# Side-chain replacements in a minibinder against a Mangrovibacter protein

The target was a spore coat protein U/FanG domain-containing protein from Mangrovibacter.

Target sequence: MKVKNIAYACALAVISFANQADDNTSMHVTLQVMKSCSLSASDMDFSRHSSADTSEITASSELSITCTKGTPWKLTADSADQANGTFYLHPSSDMTDAANIAYKLYSDASKSEQITSTDGLESTGTGTLQNQTLYGVIEANALTSAVAGQYDDDVNLYLTY

Starting binder: SKYQLAVFNARGEKGGPEYAEFFQGMAEAVNMEDPEAGMQRLQQAYEDVMRRAEEARRSRSYVRRVEKHYERMMERLEARRAQ

Predicted structure:
């Protein structure tokens, strides 16, 4: 009978457990998703008004903002002659003795959140389109002495992120 | 920090294609990662619009409006470079 051979087989079985080794390697896999934003805006049209119109005049521009999800952003506005949050509609060059018409910009219809060159709307990207309305406001009685004609302004909107 | 620029106006636009191209050049300049490259791009856009405005005999108010936009954008780019 092979009793010594059975004892050696058990010892070999113990050695077999100690001889399990993995042959492996690893690779480092990375992805960086860059922060990005896009901004577009419609024109703002205060339309036509008589100089006898004493009411406050409001106009809007529709902004389309898309920023990478979780990206903080800030919207500000500036023009050629904006000062302290006041913007100016300029008479066309053929108008004599016409003054500029002051207006202000707000991110809300209740005029609680003014847009200036330093202060503005702050939010966070959702990864999808965010629609934002920008409100322009000409104060009541601002047209009383206005010379008849066309007025315009160019506004640069800055989305900082 | 990165920037995006959009422009709107109340209609009454008097500029030719050179005016629109200047605003496009300002947008390109502010969107450049290197502020120094942005300033160079802005200066090129300004020189081009000023030359074309002279050729088109644009009004003094047109030229002054372009100058003020250039100055304000250059101030913004210089502030970014100083960081």
């Amino acid at each position: 009978m092979k009793v010594k051979n059975i004892a050696y087989a058990c010892a070999l079985a113990v050695i077999s457990f100690a001889n399990q080794a993995d042959d492996n390697t690893s690779m480092h896999v990375t992805l960086q998703v860059m922060k990005s934003c896009s901004l577009s805006a419609s024109d703002m049209d205060f339309s036509r008004h008589s100089s006898a119109d004493t009411s406050e005049i409001t106009a809007s521009s529709e902004l389309s903002i898309t920023c990478t999800k979780g990206t903080p952003w800030k919207l500000t506005a500036d023009s050629a002659d904006q000062a302290n949050g006041t913007f100016y509609l300029h008479p066309s060059s053929d108008m004599t003795d016409a003054a500029n018409i002051a207006y202000k910009l707000y991110s809300d219809a209740s005029k609680s959140e003014q847009i200036t060159s330093t202060d503005g709307l702050e939010s966070t990207g959702t990864g999808t389109l965010q629609n934002q309305t920008l409100y322009g406001v000409i104060e009541a009685n601002a047209l009383t002495s206005a010379v008849a004609g066309q007025y315009d302004d160019d506004v640069n909107l800055y989305l900082t992120y | 920090s990165k920037y995006q620029l959009a422009v709107f106006n109340a209609r009454g636009e008097k500029g030719g294609p050179e005016y629109a191209e200047f605003f496009q050049g300002m947008a390109e300049a502010v969107n450049m990662e290197d502020p120094e490259a942005g300033m160079q791009r802005l200066q090129q856009a300004y020189e081009d619009v000023m030359r074309r405005a002279e050729e088109a005999r644009r009004s003094r108010s047109y030229v002054r409006r372009v100058e003020k936009h250039y100055e304000r954008m250059m101030e913004r780019l210089e502030a970014r470079r100083a960081q």

All structures and binding outcomes here were computed from models of the complex, and none was measured.

## Variant 1

Leu5Ala/Arg72Lys left predicted binding about the same, and the starting design remained the baseline. On the binder's strand, Ala5 still touched target Tyr158 but no longer reached Asn156. On its third helix, Lys72 preserved the salt bridge to target Asp78 and the hydrogen bond to the Gln82 backbone, suggesting that either positive side chain could serve.

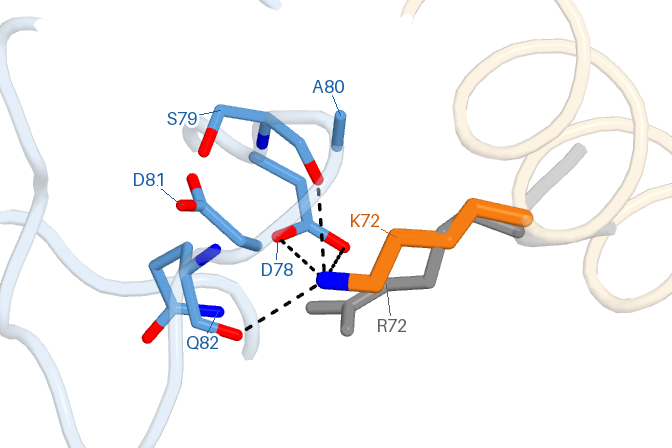
Arg72Lys beside target Asp78, Ala80 and Gln82, with the old side chain gray, the new one orange and target residues blue. These views use one predicted model apiece and draw its polar contacts as dashes; the discussion ignores those that don't recur across predictions.

## Variant 2

Gln4Met/Arg65Trp underperformed badly in silico and could not be placed reliably. Binder Gln4 had rested against target Cys37, while Arg65 had formed salt bridges with target Asp152 and Asp154. Putting a bulky, uncharged ring beside those acids was a plausible cause, though Met4 may have contributed.

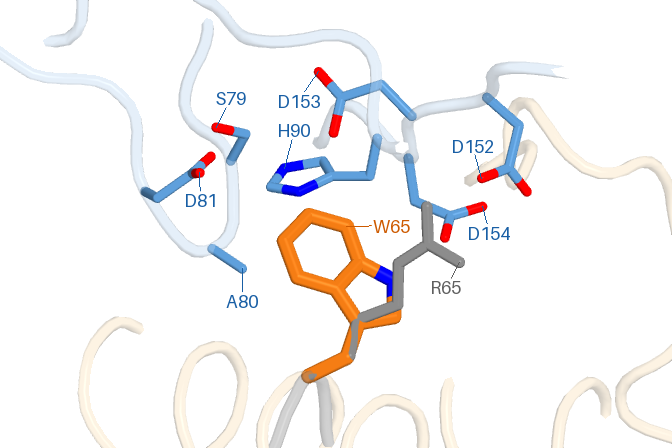
Arg65Trp near target Asp152 and Asp154, with the variant laid onto the earlier pose.

## Variant 3

Arg76Met was predicted to be tolerated, with no real gain, so the baseline stood. Both side chains lay against target Tyr158 from the binder's third helix. That contact apparently relied more on a long, flexible chain than on charge.

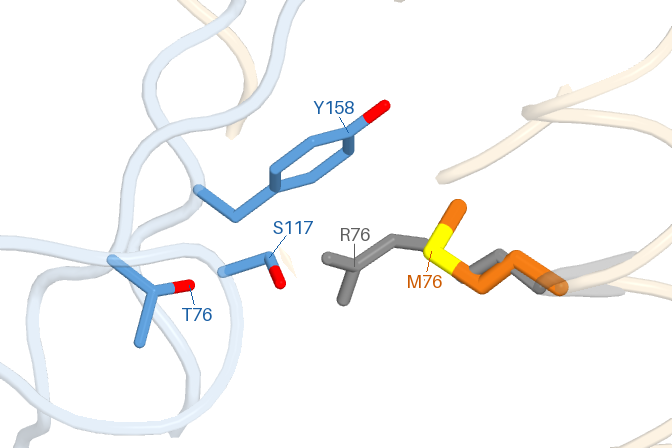
Arg76Met beside target Tyr158.

## Variant 4

With Asn9Ser/Arg72Leu, predicted binding was much weaker and the binding mode uncertain. Binder Asn9, at the strand's end, had hydrogen-bonded to target Asp154, which the shorter serine might not reach. Leucine could not reproduce the salt bridge to target Asp78. Either loss could have mattered.

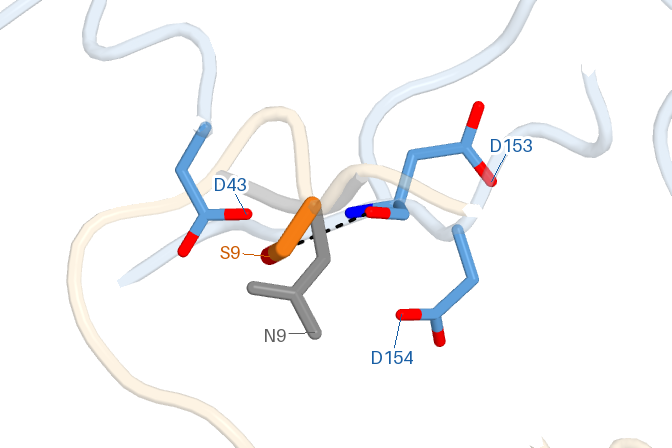
Asn9Ser near target Asp43 and Asp154.

## Variant 5

Met73Trp alone made a far poorer predicted binder, with no dependable model of the complex. The methionine, on the binder's third helix, had packed against target Tyr158. The large, rigid indole probably did not fit that space.

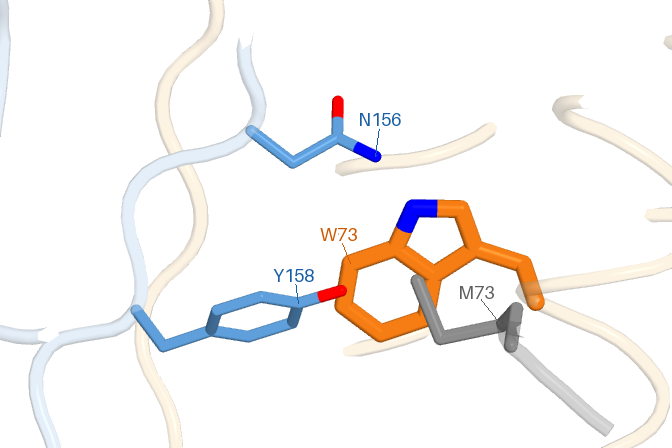
Met73Trp beside target Asn156 and Tyr158.

## Variant 6

The modelled interaction got weaker with Phe23Lys/Arg76Gln, and the binder's placement was unresolved. Phe23, on the first helix, had lain against target Asp154, and Arg76 against target Tyr158. Since position 76 had already accepted an uncharged residue, suspicion fell more on losing the aromatic ring, although neither replacement was tested alone.

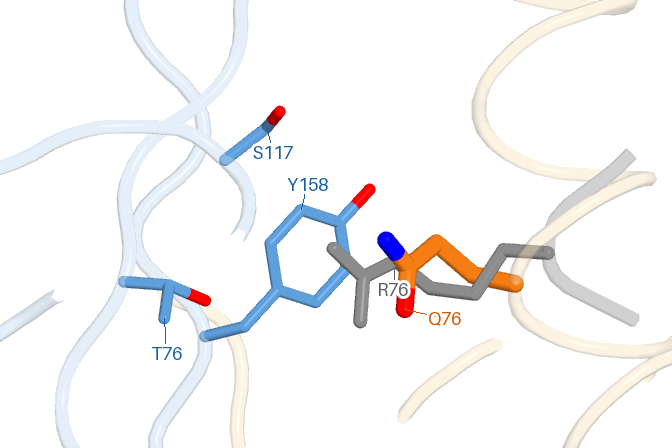
Arg76Gln near target Thr76, Ser117 and Tyr158.

## Variant 7

Gln4Ala/Arg72Tyr was predicted to be severely damaging and gave no trustworthy arrangement. Alanine could in principle keep the backbone hydrogen bond to target Leu159, but offered less to pack against Cys37. Tyrosine removed the binder's charge opposite target Asp78, a liability shared with variant 4.

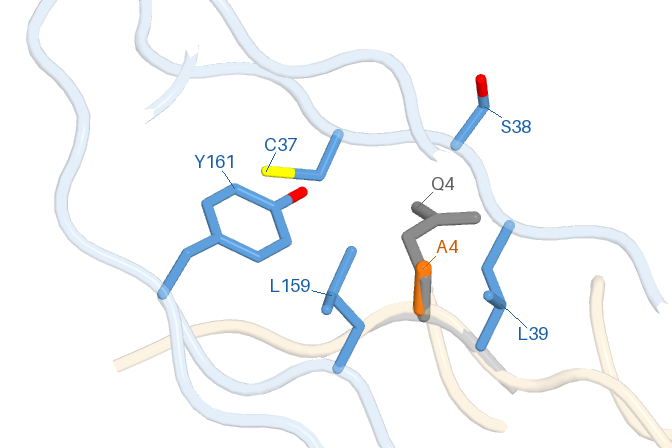
Gln4Ala near target Cys37, Leu159 and Tyr161.

## Variant 8

Arg11Tyr outperformed the baseline in silico and took its place. In the loop after the binder's strand, arginine had only grazed target Asp43 and Gln150 through Asp152, whereas tyrosine settled against Asp152. A ring may have offered a steadier surface than the mobile arginine. The pose also adjusted: binder Arg72 packed against target Asp78, Phe8 left target Leu134, and Ala10 lost its backbone bond to target Asp153.

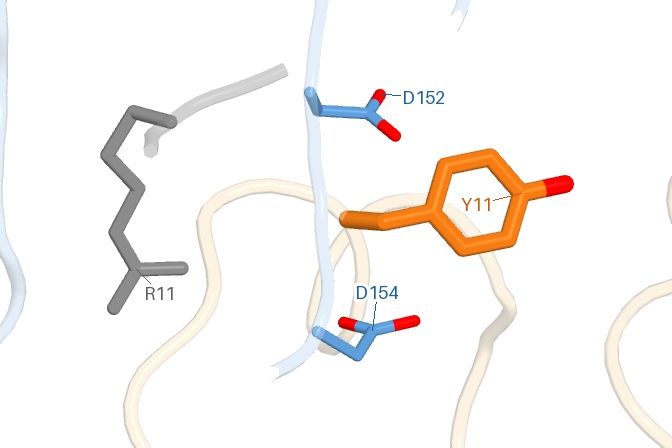
Arg11Tyr beside target Asp152 and Asp154, with the old binder laid onto the new pose.

## Variant 9

Predicted binding was stronger with Ala6Met/His69Phe, which joined Tyr11 in the baseline. Binder Ala6 had by then been only skimming the target, while Met6 packed against target Leu39 and made a backbone hydrogen bond to Leu157. On the third helix, Phe69 kept the histidine's contacts with target Ala80 and Asp154 and added Ser79 and Asn156. Fuller packing at either site could have outweighed the loss of binder Arg72's packing on target Asp78 and Arg76's hydrogen bond to target Tyr158.

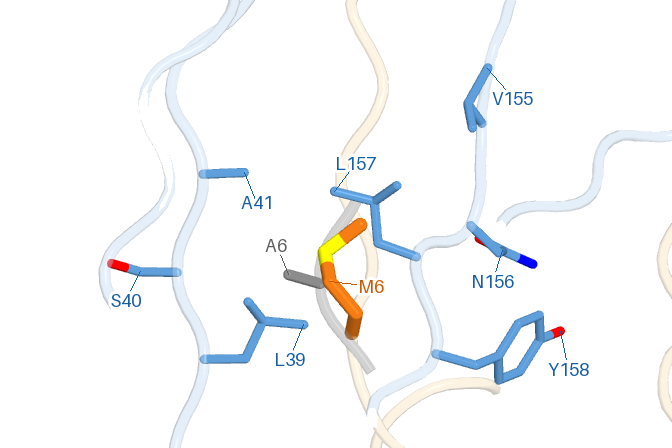
Ala6Met near target Leu39 and Leu157.

## Variant 10

Met6Ala/Arg76Pro weakened the modelled interaction sharply, leaving the pose in doubt. It removed the methionine that touched target Leu39 and the arginine beside target Tyr158. Earlier baselines had managed with Ala6, so proline, which tends to break helices, was the likelier culprit.

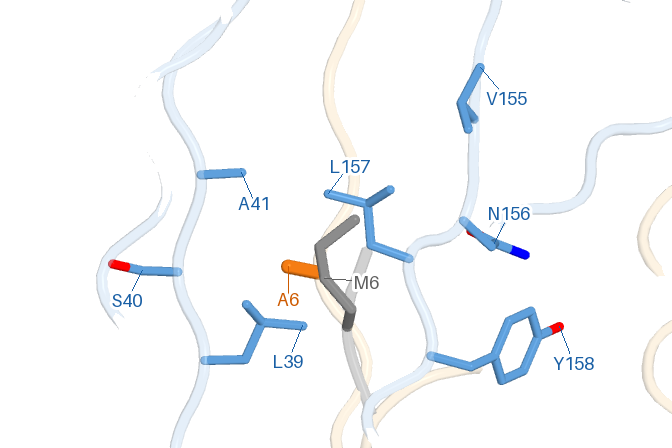
Met6Ala near target Leu39 and Leu157.

## Variant 11

Tyr19Ser/Arg72Glu was a much poorer predicted binder, and no convincing complex emerged. On the binder's first helix, Tyr19 had both packed against and hydrogen-bonded to target Asp154, a reach serine lacks. Glu72 put a negative charge where arginine had paired with target Asp78, probably turning attraction into repulsion.

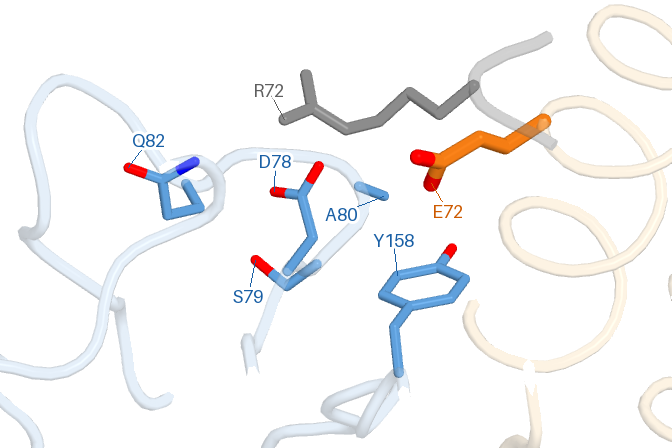
Arg72Glu near target Asp78, Ala80 and Gln82.

## Variant 12

Phe8Leu/Phe69Leu underperformed in silico. Binder Phe8 had been resting on target Asp43, whereas Leu8 packed against Val155 and Leu157 and made a backbone bond to Val155. Leu69, however, retained only target Ala80, giving up Ser79, Asp154 and Asn156. Target Asp152 also switched its salt bridge from binder Arg65 to Lys14. The reduced coverage at position 69 may have cost more than the strand gained.

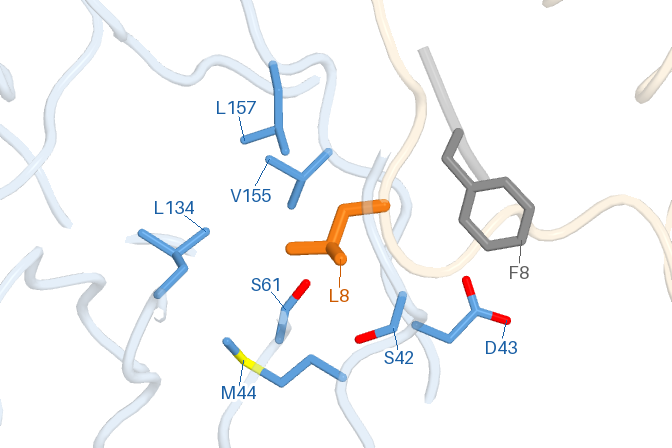
Phe8Leu near target Asp43, Val155 and Leu157, with the old binder laid onto the new pose.

## Variant 13

Tyr19Lys on its own was predicted to be damaging. Lysine formed a salt bridge with target Asp154 in place of the tyrosine's packing and hydrogen bond. Meanwhile, binder Arg65 lost its own bridge to Asp154 and leaned on target His90. The new charge seems to have displaced an existing partner while sacrificing a useful ring.

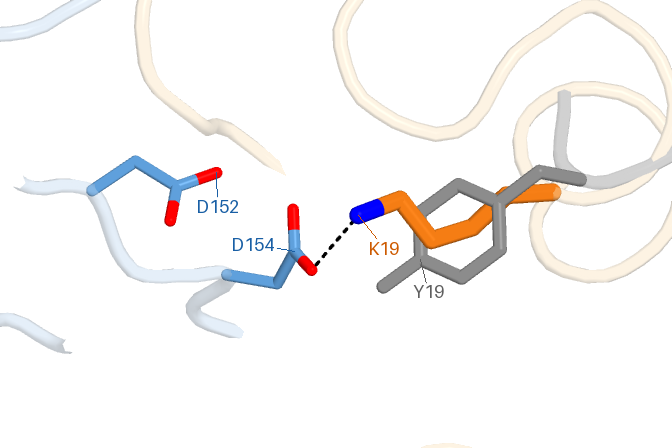
Tyr19Lys beside target Asp152 and Asp154.

## Variant 14

The modelled interaction got far stronger with Asn9Met/Met73Leu, and both replacements entered the baseline. Binder Asn9 had merely rested on target Asp154, whereas Met9 packed against Asp43, Val155 and Leu157 and made a backbone bond to Val155. Leu73 maintained the contact with target Tyr158.

The binder's strand had also slid by one residue. Tyr3 gained a backbone bond to target Tyr161, Leu5 reached target Cys37 and Ser38, and Met6 gave up target Leu39 and Leu157. A hydrophobic residue at position 9 plausibly favored this alignment, though Leu73's share could not be separated.

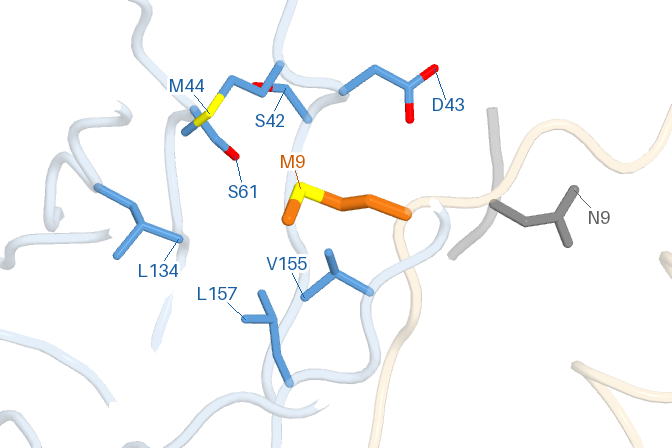
Asn9Met near target Asp43, Val155 and Leu157.

## Variant 15

Met9Arg/Lys68Ser made predicted binding much weaker and was discarded. Arg9 formed a salt bridge with target Asp154 but abandoned Val155 and Leu157. Further along the strand, binder Gln4 lost its packing on target Thr160, and Leu5 left target Cys37. On the third helix, Ser68 still touched target Ala80 and added a hydrogen bond to its backbone, so losing the hydrophobic anchor at position 9 was the more likely explanation.

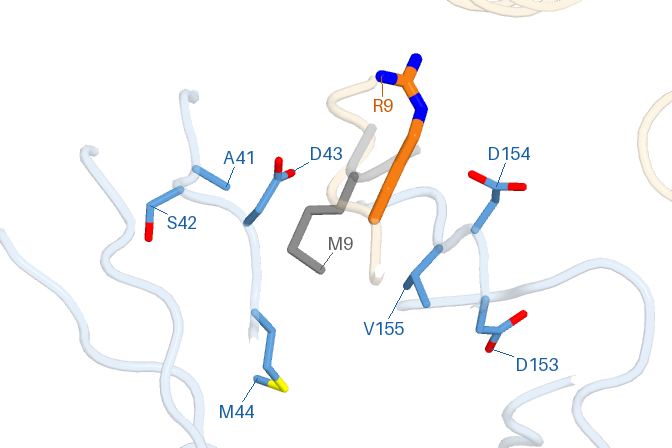
Met9Arg near target Asp43, Asp154 and Val155.

## The final design and what the predictions favor

The best design was variant 14, carrying Ala6Met/Asn9Met/Arg11Tyr/His69Phe/Met73Leu. It was a far better predicted binder than the start, with a confidently modelled interface.

Final binder: SKYQLMVFMAYGEKGGPEYAEFFQGMAEAVNMEDPEAGMQRLQQAYEDVMRRAEEARRSRSYVRRVEKFYERLMERLEARRAQ

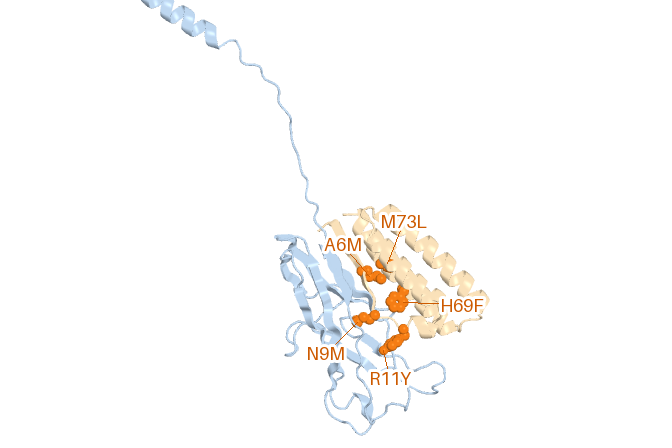
The final complex, with the target pale blue, the binder pale orange and side chains that differ from the start as orange spheres.

The predictions favored a binder strand paired backbone to backbone with target Val155, Leu157, Leu159 and Tyr161. Alternating hydrophobic side chains suited this edge: Leu5 by target Cys37 and Leu159, Val7 by Leu39 and Leu157, and Met9 by Val155 and Leu157. Binder Met6, in its new alignment, joined Leu73 and Arg76 around target Tyr158.

The target's acidic loop was best served by rings as well as charges. Binder Tyr11 and Lys14 met target Asp152, while Tyr19, Phe23, Phe69 and Arg65 gathered around target Asp154. Opposite target Asp78, the predictions favored arginine or lysine at binder position 72, although every alternative there came with a second replacement.

The clearest things to avoid were tryptophan at binder position 73 and lysine in place of Tyr19. Paired replacements also argued against proline at 76, leucine at 69, and losing Phe23 or Arg65. Finally, the models discouraged trading packing for charge: new salt bridges to target Asp154 from positions 9 and 19 both accompanied weaker predicted binding.